Mutations in a minibinder against small ribosomal subunit protein uS9c

The target was small ribosomal subunit protein uS9c.

Target sequence: MFIGKGRRKRAIARISLLPKPLEASDSTYSCTINGQPLQSYFHNDPFSLLTVEGPFKLLSDQEHPFLDVDVKVRGGGLSSQAEAIRLGVSKALVAMQPPLRHLLREQGFLTSDARRKERKKYGLKKARKASQFSKR

Starting binder: DSEFDDEEEYLEHYRESKRKYREYQRRLRAARGNGELMRRIRLYLRVYRNFGAHLRRLIREVRARQ

Predicted complex (target, then binder):
């Protein structure tokens, strides 16, 4: 399994990715959260589902194995949990296929704070051109 | 923390990664002449090599915390 851990506010998530056999032909991935189907866990909340599904949709344009995904999450609210899961999924995907790092980073899926991911080198007082990346 | 880490689970999956890597090596040899199948098998070989390396690292980390 590929393990990815993610945190957002008080939420903590652990993701396990397991490749399906080469012969698996009919599904891109399956996902359970704390023993429940993804939709059931988030009560079909479309924002939470879109958050968690983002990295997997990005993956659909790449050659990859089909995956079984298991998530253990606790703490925080549902929104923070979905963001923690997205971060953990993204880290586990990078462990599986390191070249995915740039793609996931461009979408902001490898940062715990989406508001800081920019690249904001277009703002005004940003003057920080490249001398100091927000290394965190 | 330790709640999310299970050394025995990691060891079992590490052993499986080695078995799967050897399995796909055999399948690659058997797929000679089928370029598309060989390409997909090489994908799985990379994945299972990364799988073993990842788990080896996790097992080391868990043992270091004990």
């Amino acid at each position: 399994m590929f393990i990815g851990k993610g945190r957002r506010k008080r939420a903590i998530a652990r993701i396990s990715l397991l490749p399906k056999p080469l012969e698996a032909s009919d599904s891109t991935y399956s996902c359970t959260i704390n023993g429940q189907p993804l939709q059931s866990y988030f009560h079909n909340d479309p924002f939470s589902l879109l958050t968690v599904e983002g990295p997997f949709k990005l993956l659909s344009d790449q050659e990859h194995p089909f995956l079984d995904v298991d998530v253990k999450v606790r703490g925080g609210g549902l929104s923070s949990q979905a963001e923690a899961i997205r971060l953990g999924v993204s880290k586990a995907l990078v462990a599986m296929q390191p070249p995915l790092r740039h793609l996931l980073r461009e979408q902001g899926f490898l940062t715990s704070d989406a508001r800081r991911k920019e690249r904001k080198k277009y703002g005004l007082k940003k003057a920080r051109k490249a001398s100091q990346f927000s290394k965190r | 923390d330790s709640e999310f880490d299970d050394e025995e689970e990691y060891l079992e999956h590490y052993r499986e990664s080695k078995r799967k890597y050897r399995e796909y090596q055999r399948r690659l040899r058997a797929a000679r002449g089928n370029g598309e199948l060989m390409r997909r098998i090489r994908l799985y070989l990379r994945v299972y090599r990364n799988f073993g390396a990842h788990l080896r690292r996790l097992i080391r980390e868990v043992r270091a915390r004990q």

All structures and binding outcomes here were computed, not measured.

After Phe4Trp, the binder showed a predicted gain in affinity over the starting design. In the binder's N-terminal loop, Phe4 had rested against target Ile12, Arg14 and Lys72. Tryptophan kept those partners, reached target Ala13 and Arg74, and added a backbone hydrogen bond with Arg14. The larger ring probably covered more of this strand surface, where long arginine and lysine side chains offer good packing for an aromatic. The mutation was carried forward.

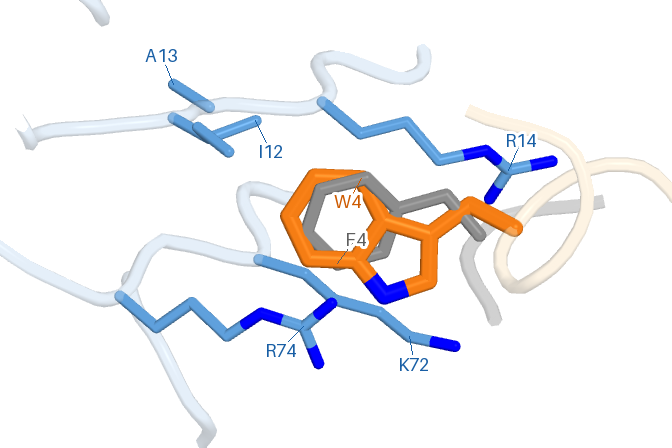
Phe4Trp beside target Ile12, Arg14, Lys72 and Arg74, with the old side chain gray, the new one orange and target residues blue. Throughout, dashed lines are the polar contacts of just the one model drawn; the discussion ignores those that don't recur across predictions.

With Val47Phe in the binder's second helix, predicted binding fell far below that of the best design so far. Valine had nestled among target Phe2, Pro65 and Met96, whereas phenylalanine lost Phe2. Contacts shifted elsewhere too, with binder Arg40 replacing Tyr24 as a hydrogen-bond partner of the target's Leu22 backbone. The ring may have been too bulky to fit without moving the binder, and valine stayed.

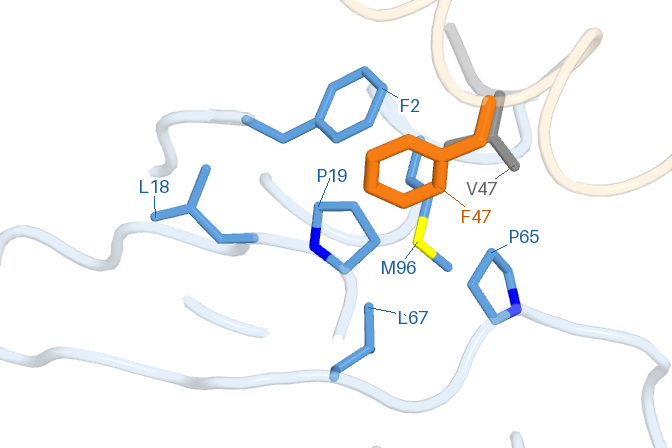
Val47Phe among target Phe2, Pro19, Pro65 and Met96.

Relative to the best design so far, Tyr24Leu was predicted to bind about the same. The tyrosine, in the first helix, had touched target Leu22 and hydrogen-bonded to its backbone, while leucine made no lasting contact. Those interactions apparently contributed little on balance. The mutation was not kept.

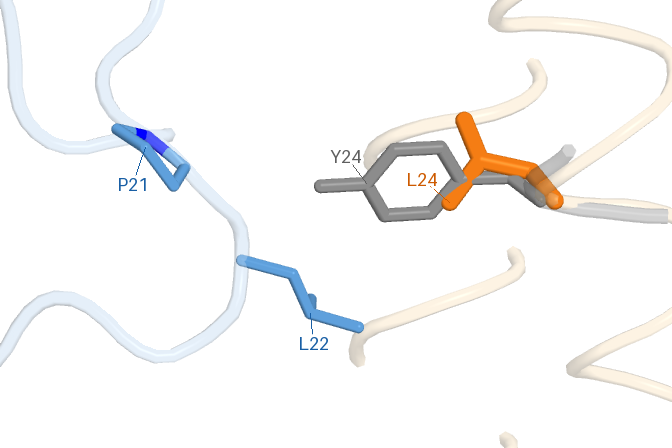
Tyr24Leu near target Pro21 and Leu22.

For Tyr44Leu, computed affinity was diminished versus the best design so far. This second-helix tyrosine had lain against target Pro21, Leu22 and Pro65 and hydrogen-bonded to the backbone of Lys20. Leucine held on to Leu22 alone, presumably lacking the reach and the hydroxyl needed to span both target loops. Tyrosine stayed.

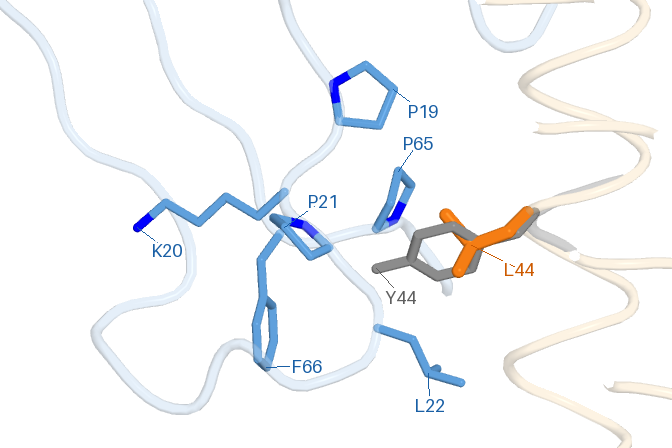
Tyr44Leu with target Lys20, Pro21, Leu22 and Pro65.

The model said Glu9Asp + Arg40Ala strengthened the interface over the best design so far. In the first helix, Glu9 had contacted target Met1 and formed a salt bridge with Arg14, but the shorter aspartate only grazed Met1. In the second helix, Ala40 kept the arginine's contact with target Leu22 and gave up its hydrogen bond to the His64 backbone. These losses did not explain the improvement, and neither mutation was tested alone. Both were carried forward.

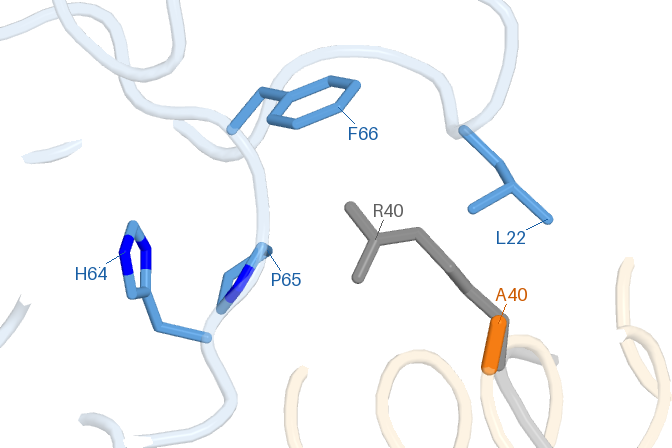
Arg40Ala near target Leu22, His64, Pro65 and Phe66.

After Asn50Tyr, the binder showed a large predicted loss in affinity relative to the best design so far. Asn50, in the second helix, had sat against target Phe2 and hydrogen-bonded to the backbone of Met96. The candidate could not be placed reliably on the target, so its contacts were unknown. Plausibly, a big ring could not fit where a small amide had met the backbone. Asparagine stayed.

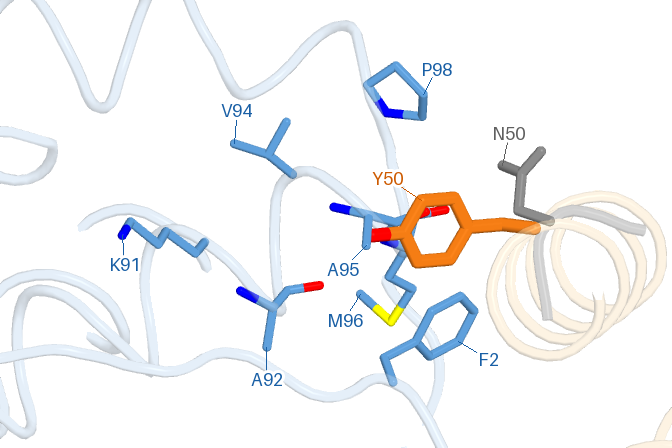
Asn50Tyr laid onto the earlier design's pose, near target Phe2, Ala95, Met96 and Pro98.

With Phe51Met, predicted binding went up from the best design so far. Phenylalanine at this second-helix position had touched target Met1, Phe2, Leu18 and Pro19. Methionine kept all but Leu18, and binder Tyr48 also eased away from target Pro19. A flexible chain may have settled against the target's N-terminus more comfortably than a rigid ring. The mutation was carried forward.

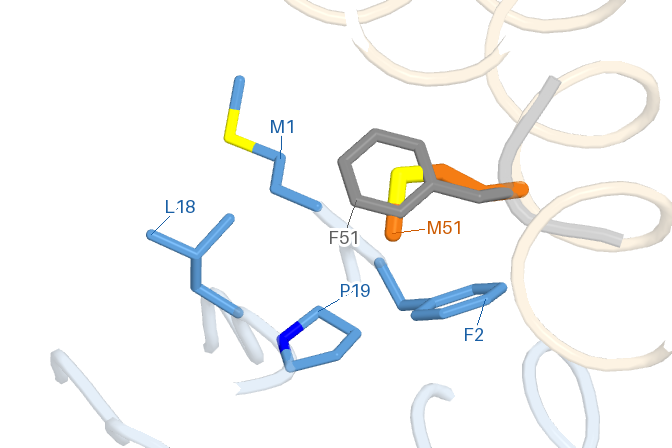
Phe51Met with target Met1, Phe2, Leu18 and Pro19.

Relative to the best design so far, Asp1Trp + His13Ile was expected to bind worse. At the binder's tip, Asp1 had formed salt bridges with target Lys5 and Arg7, which tryptophan traded for packing against Lys5 and Ile12. Binder Trp4 meanwhile lost target Ile12 and Arg74, while position 13, in the first helix, touched target Met1 both before and after. Lost charge pairing or competition between the tryptophans could have been responsible, though His13Ile could not be ruled out. Neither mutation was kept.

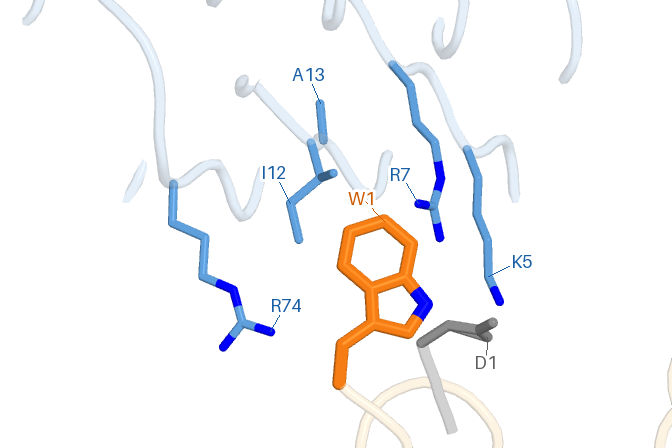
Asp1Trp near target Lys5, Arg7, Ile12 and Arg74.

For Glu3Asp, the computed affinity of the best design so far was retained. Either acid in this binder loop formed a salt bridge with target Arg74, suggesting that the loop could accommodate a shorter side chain. Glutamate stayed.

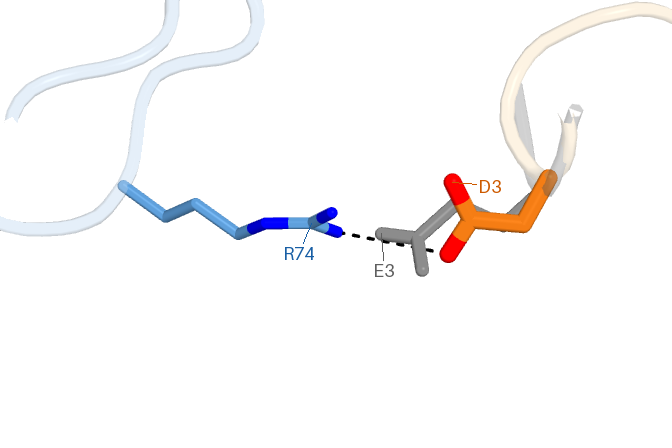
Glu3Asp beside target Arg74.

The model said Met51Glu left the interface about as strong as in the best design so far. Glutamate kept methionine's contacts with target Met1 and Phe2, lost Pro19 and gained a hydrogen bond to the Met1 backbone. The new bond may have offset the lost packing, and glutamate shares methionine's slim, flexible stem. Methionine stayed.

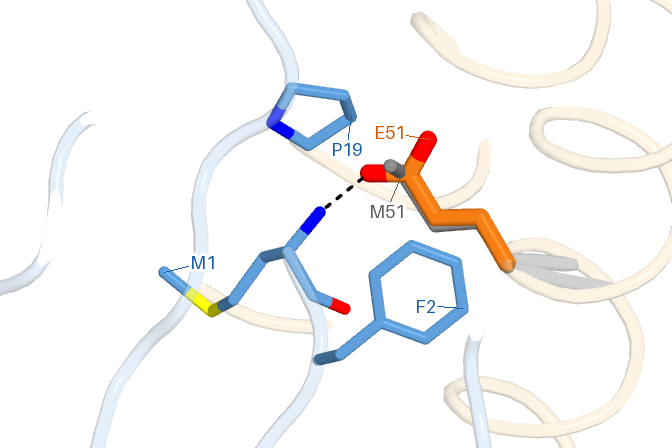
Met51Glu with target Met1, Phe2 and Pro19.

After Tyr48Trp, predicted affinity was on a par with the best design so far. The second-helix tyrosine had only brushed target Pro19, and tryptophan rested more fully against it. Aromatic rings often pair well with proline, but here the added contact brought no clear benefit, and the mutation was not kept.

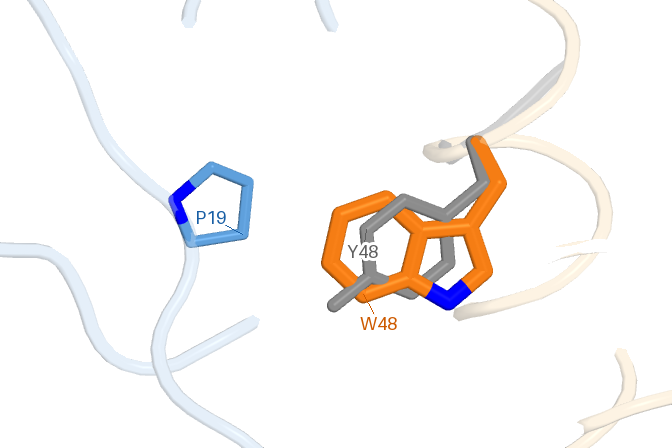
Tyr48Trp beside target Pro19.

With Leu37Gln, predicted binding stayed level with the best design so far. Leu37, early in the second helix, had been just within reach of target Leu22, and glutamine had no persistent partner. The position was probably too peripheral for its polarity to matter. Leucine stayed.

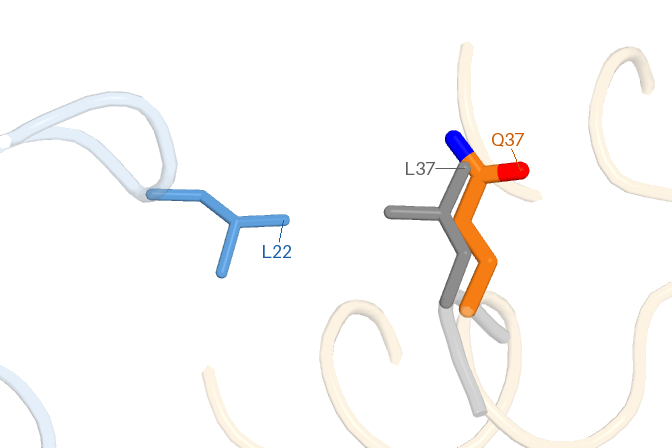
Leu37Gln near target Leu22.

Relative to the best design so far, Met51Tyr was predicted to bind worse. Tyrosine kept target Met1, Phe2 and Pro19, regained Leu18 and hydrogen-bonded to the Met1 backbone, so the contacts alone did not explain the drop. However, both aromatics tried here fared worse than methionine, while glutamate matched it. That pattern suggested a ring carried a cost in fit that extra contacts did not repay. Methionine stayed.

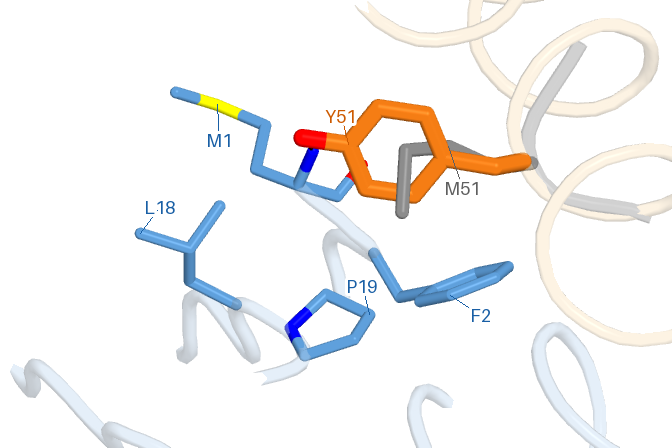
Met51Tyr with target Met1, Phe2, Leu18 and Pro19.

For Val47Ile, computed affinity was essentially unchanged from the best design so far. Both side chains sat among target Phe2, Pro19, Pro65 and Met96. This hydrophobic patch seemed to have room for a slightly larger branched residue, although it had taken phenylalanine poorly. Valine stayed.

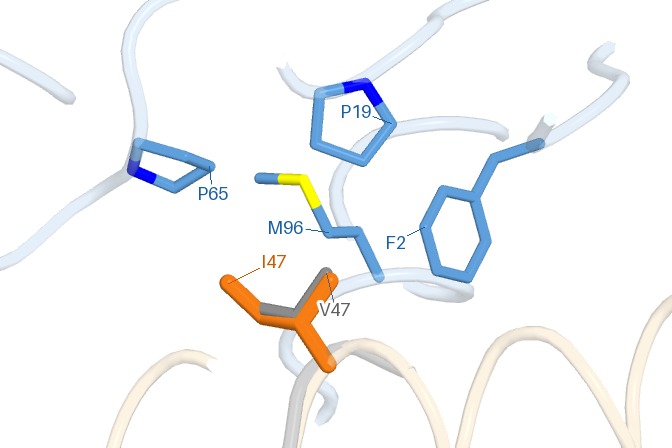
Val47Ile among target Phe2, Pro19, Pro65 and Met96.

The model said Asp5Glu left the interface intact, matching the best design so far. The salt bridge from this binder loop position to target Lys5 survived the longer side chain, perhaps because lysine is flexible enough to meet either acid. Aspartate stayed.

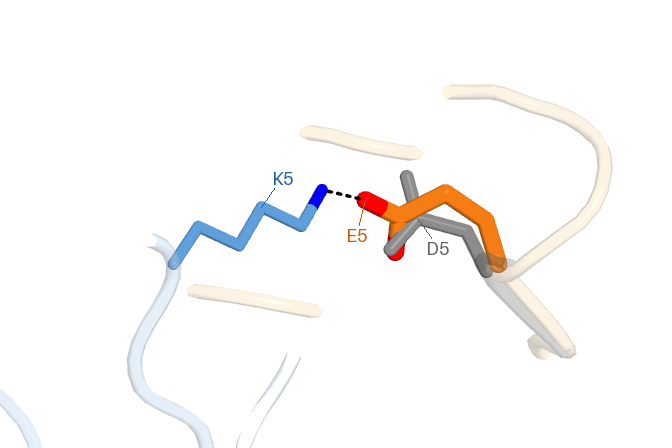
Asp5Glu beside target Lys5.

After Arg39Asn, the binder showed predicted parity in affinity with the best design so far. Arg39, in the second helix, had lain against target Glu63 and formed a salt bridge with it, while asparagine made no stable contact. Surface salt bridges often gain little over interactions with water, which may have been the case here. The mutation was not kept.

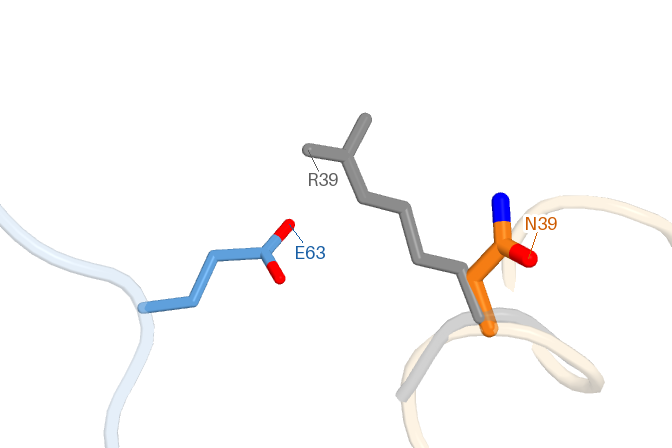
Arg39Asn near target Glu63.

The best candidate overall carried Phe4Trp + Glu9Asp + Arg40Ala + Phe51Met. It was predicted to bind far better than the starting design, and its interface was modelled with confidence.

Final binder: DSEWDDEEDYLEHYRESKRKYREYQRRLRAARGNGELMRAIRLYLRVYRNMGAHLRRLIREVRARQ

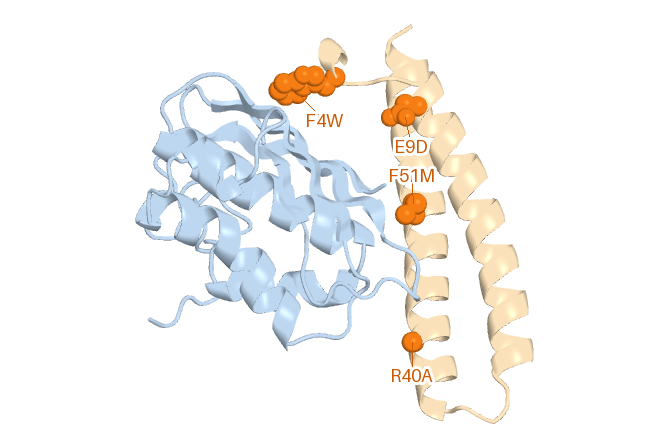
The whole final complex, with the target pale blue, the binder pale orange and side chains that differ from the start as orange spheres.

For this target, the predictions favored tryptophan at binder position 4, covering the strand surface around target Ile12, Arg14, Lys72 and Arg74. Acids at binder positions 1, 3 and 5 paired with nearby target Lys5, Arg7 and Arg74, and either acid served at 3 and 5.

Along the binder's second helix, they favored tyrosine at 44 to span the target's loops, valine or isoleucine at 47, asparagine at 50 against the target's Met96 backbone, and a flexible methionine or glutamate at 51. Binder Asp9 and Ala40 were supported only as a pair. Binder Tyr10, His54 and Leu58 gathered around target Ile3 but were never varied, while positions 24, 37, 39 and 48 tolerated the substitutions tried.

The predictions argued mainly against aromatic rings at binder positions 47, 50 and 51, all of which faced target Phe2. They also disfavored leucine at 44 and the Asp1Trp + His13Ile combination. Around target Phe2, a side chain's fit appeared to matter more than how much of the target it touched.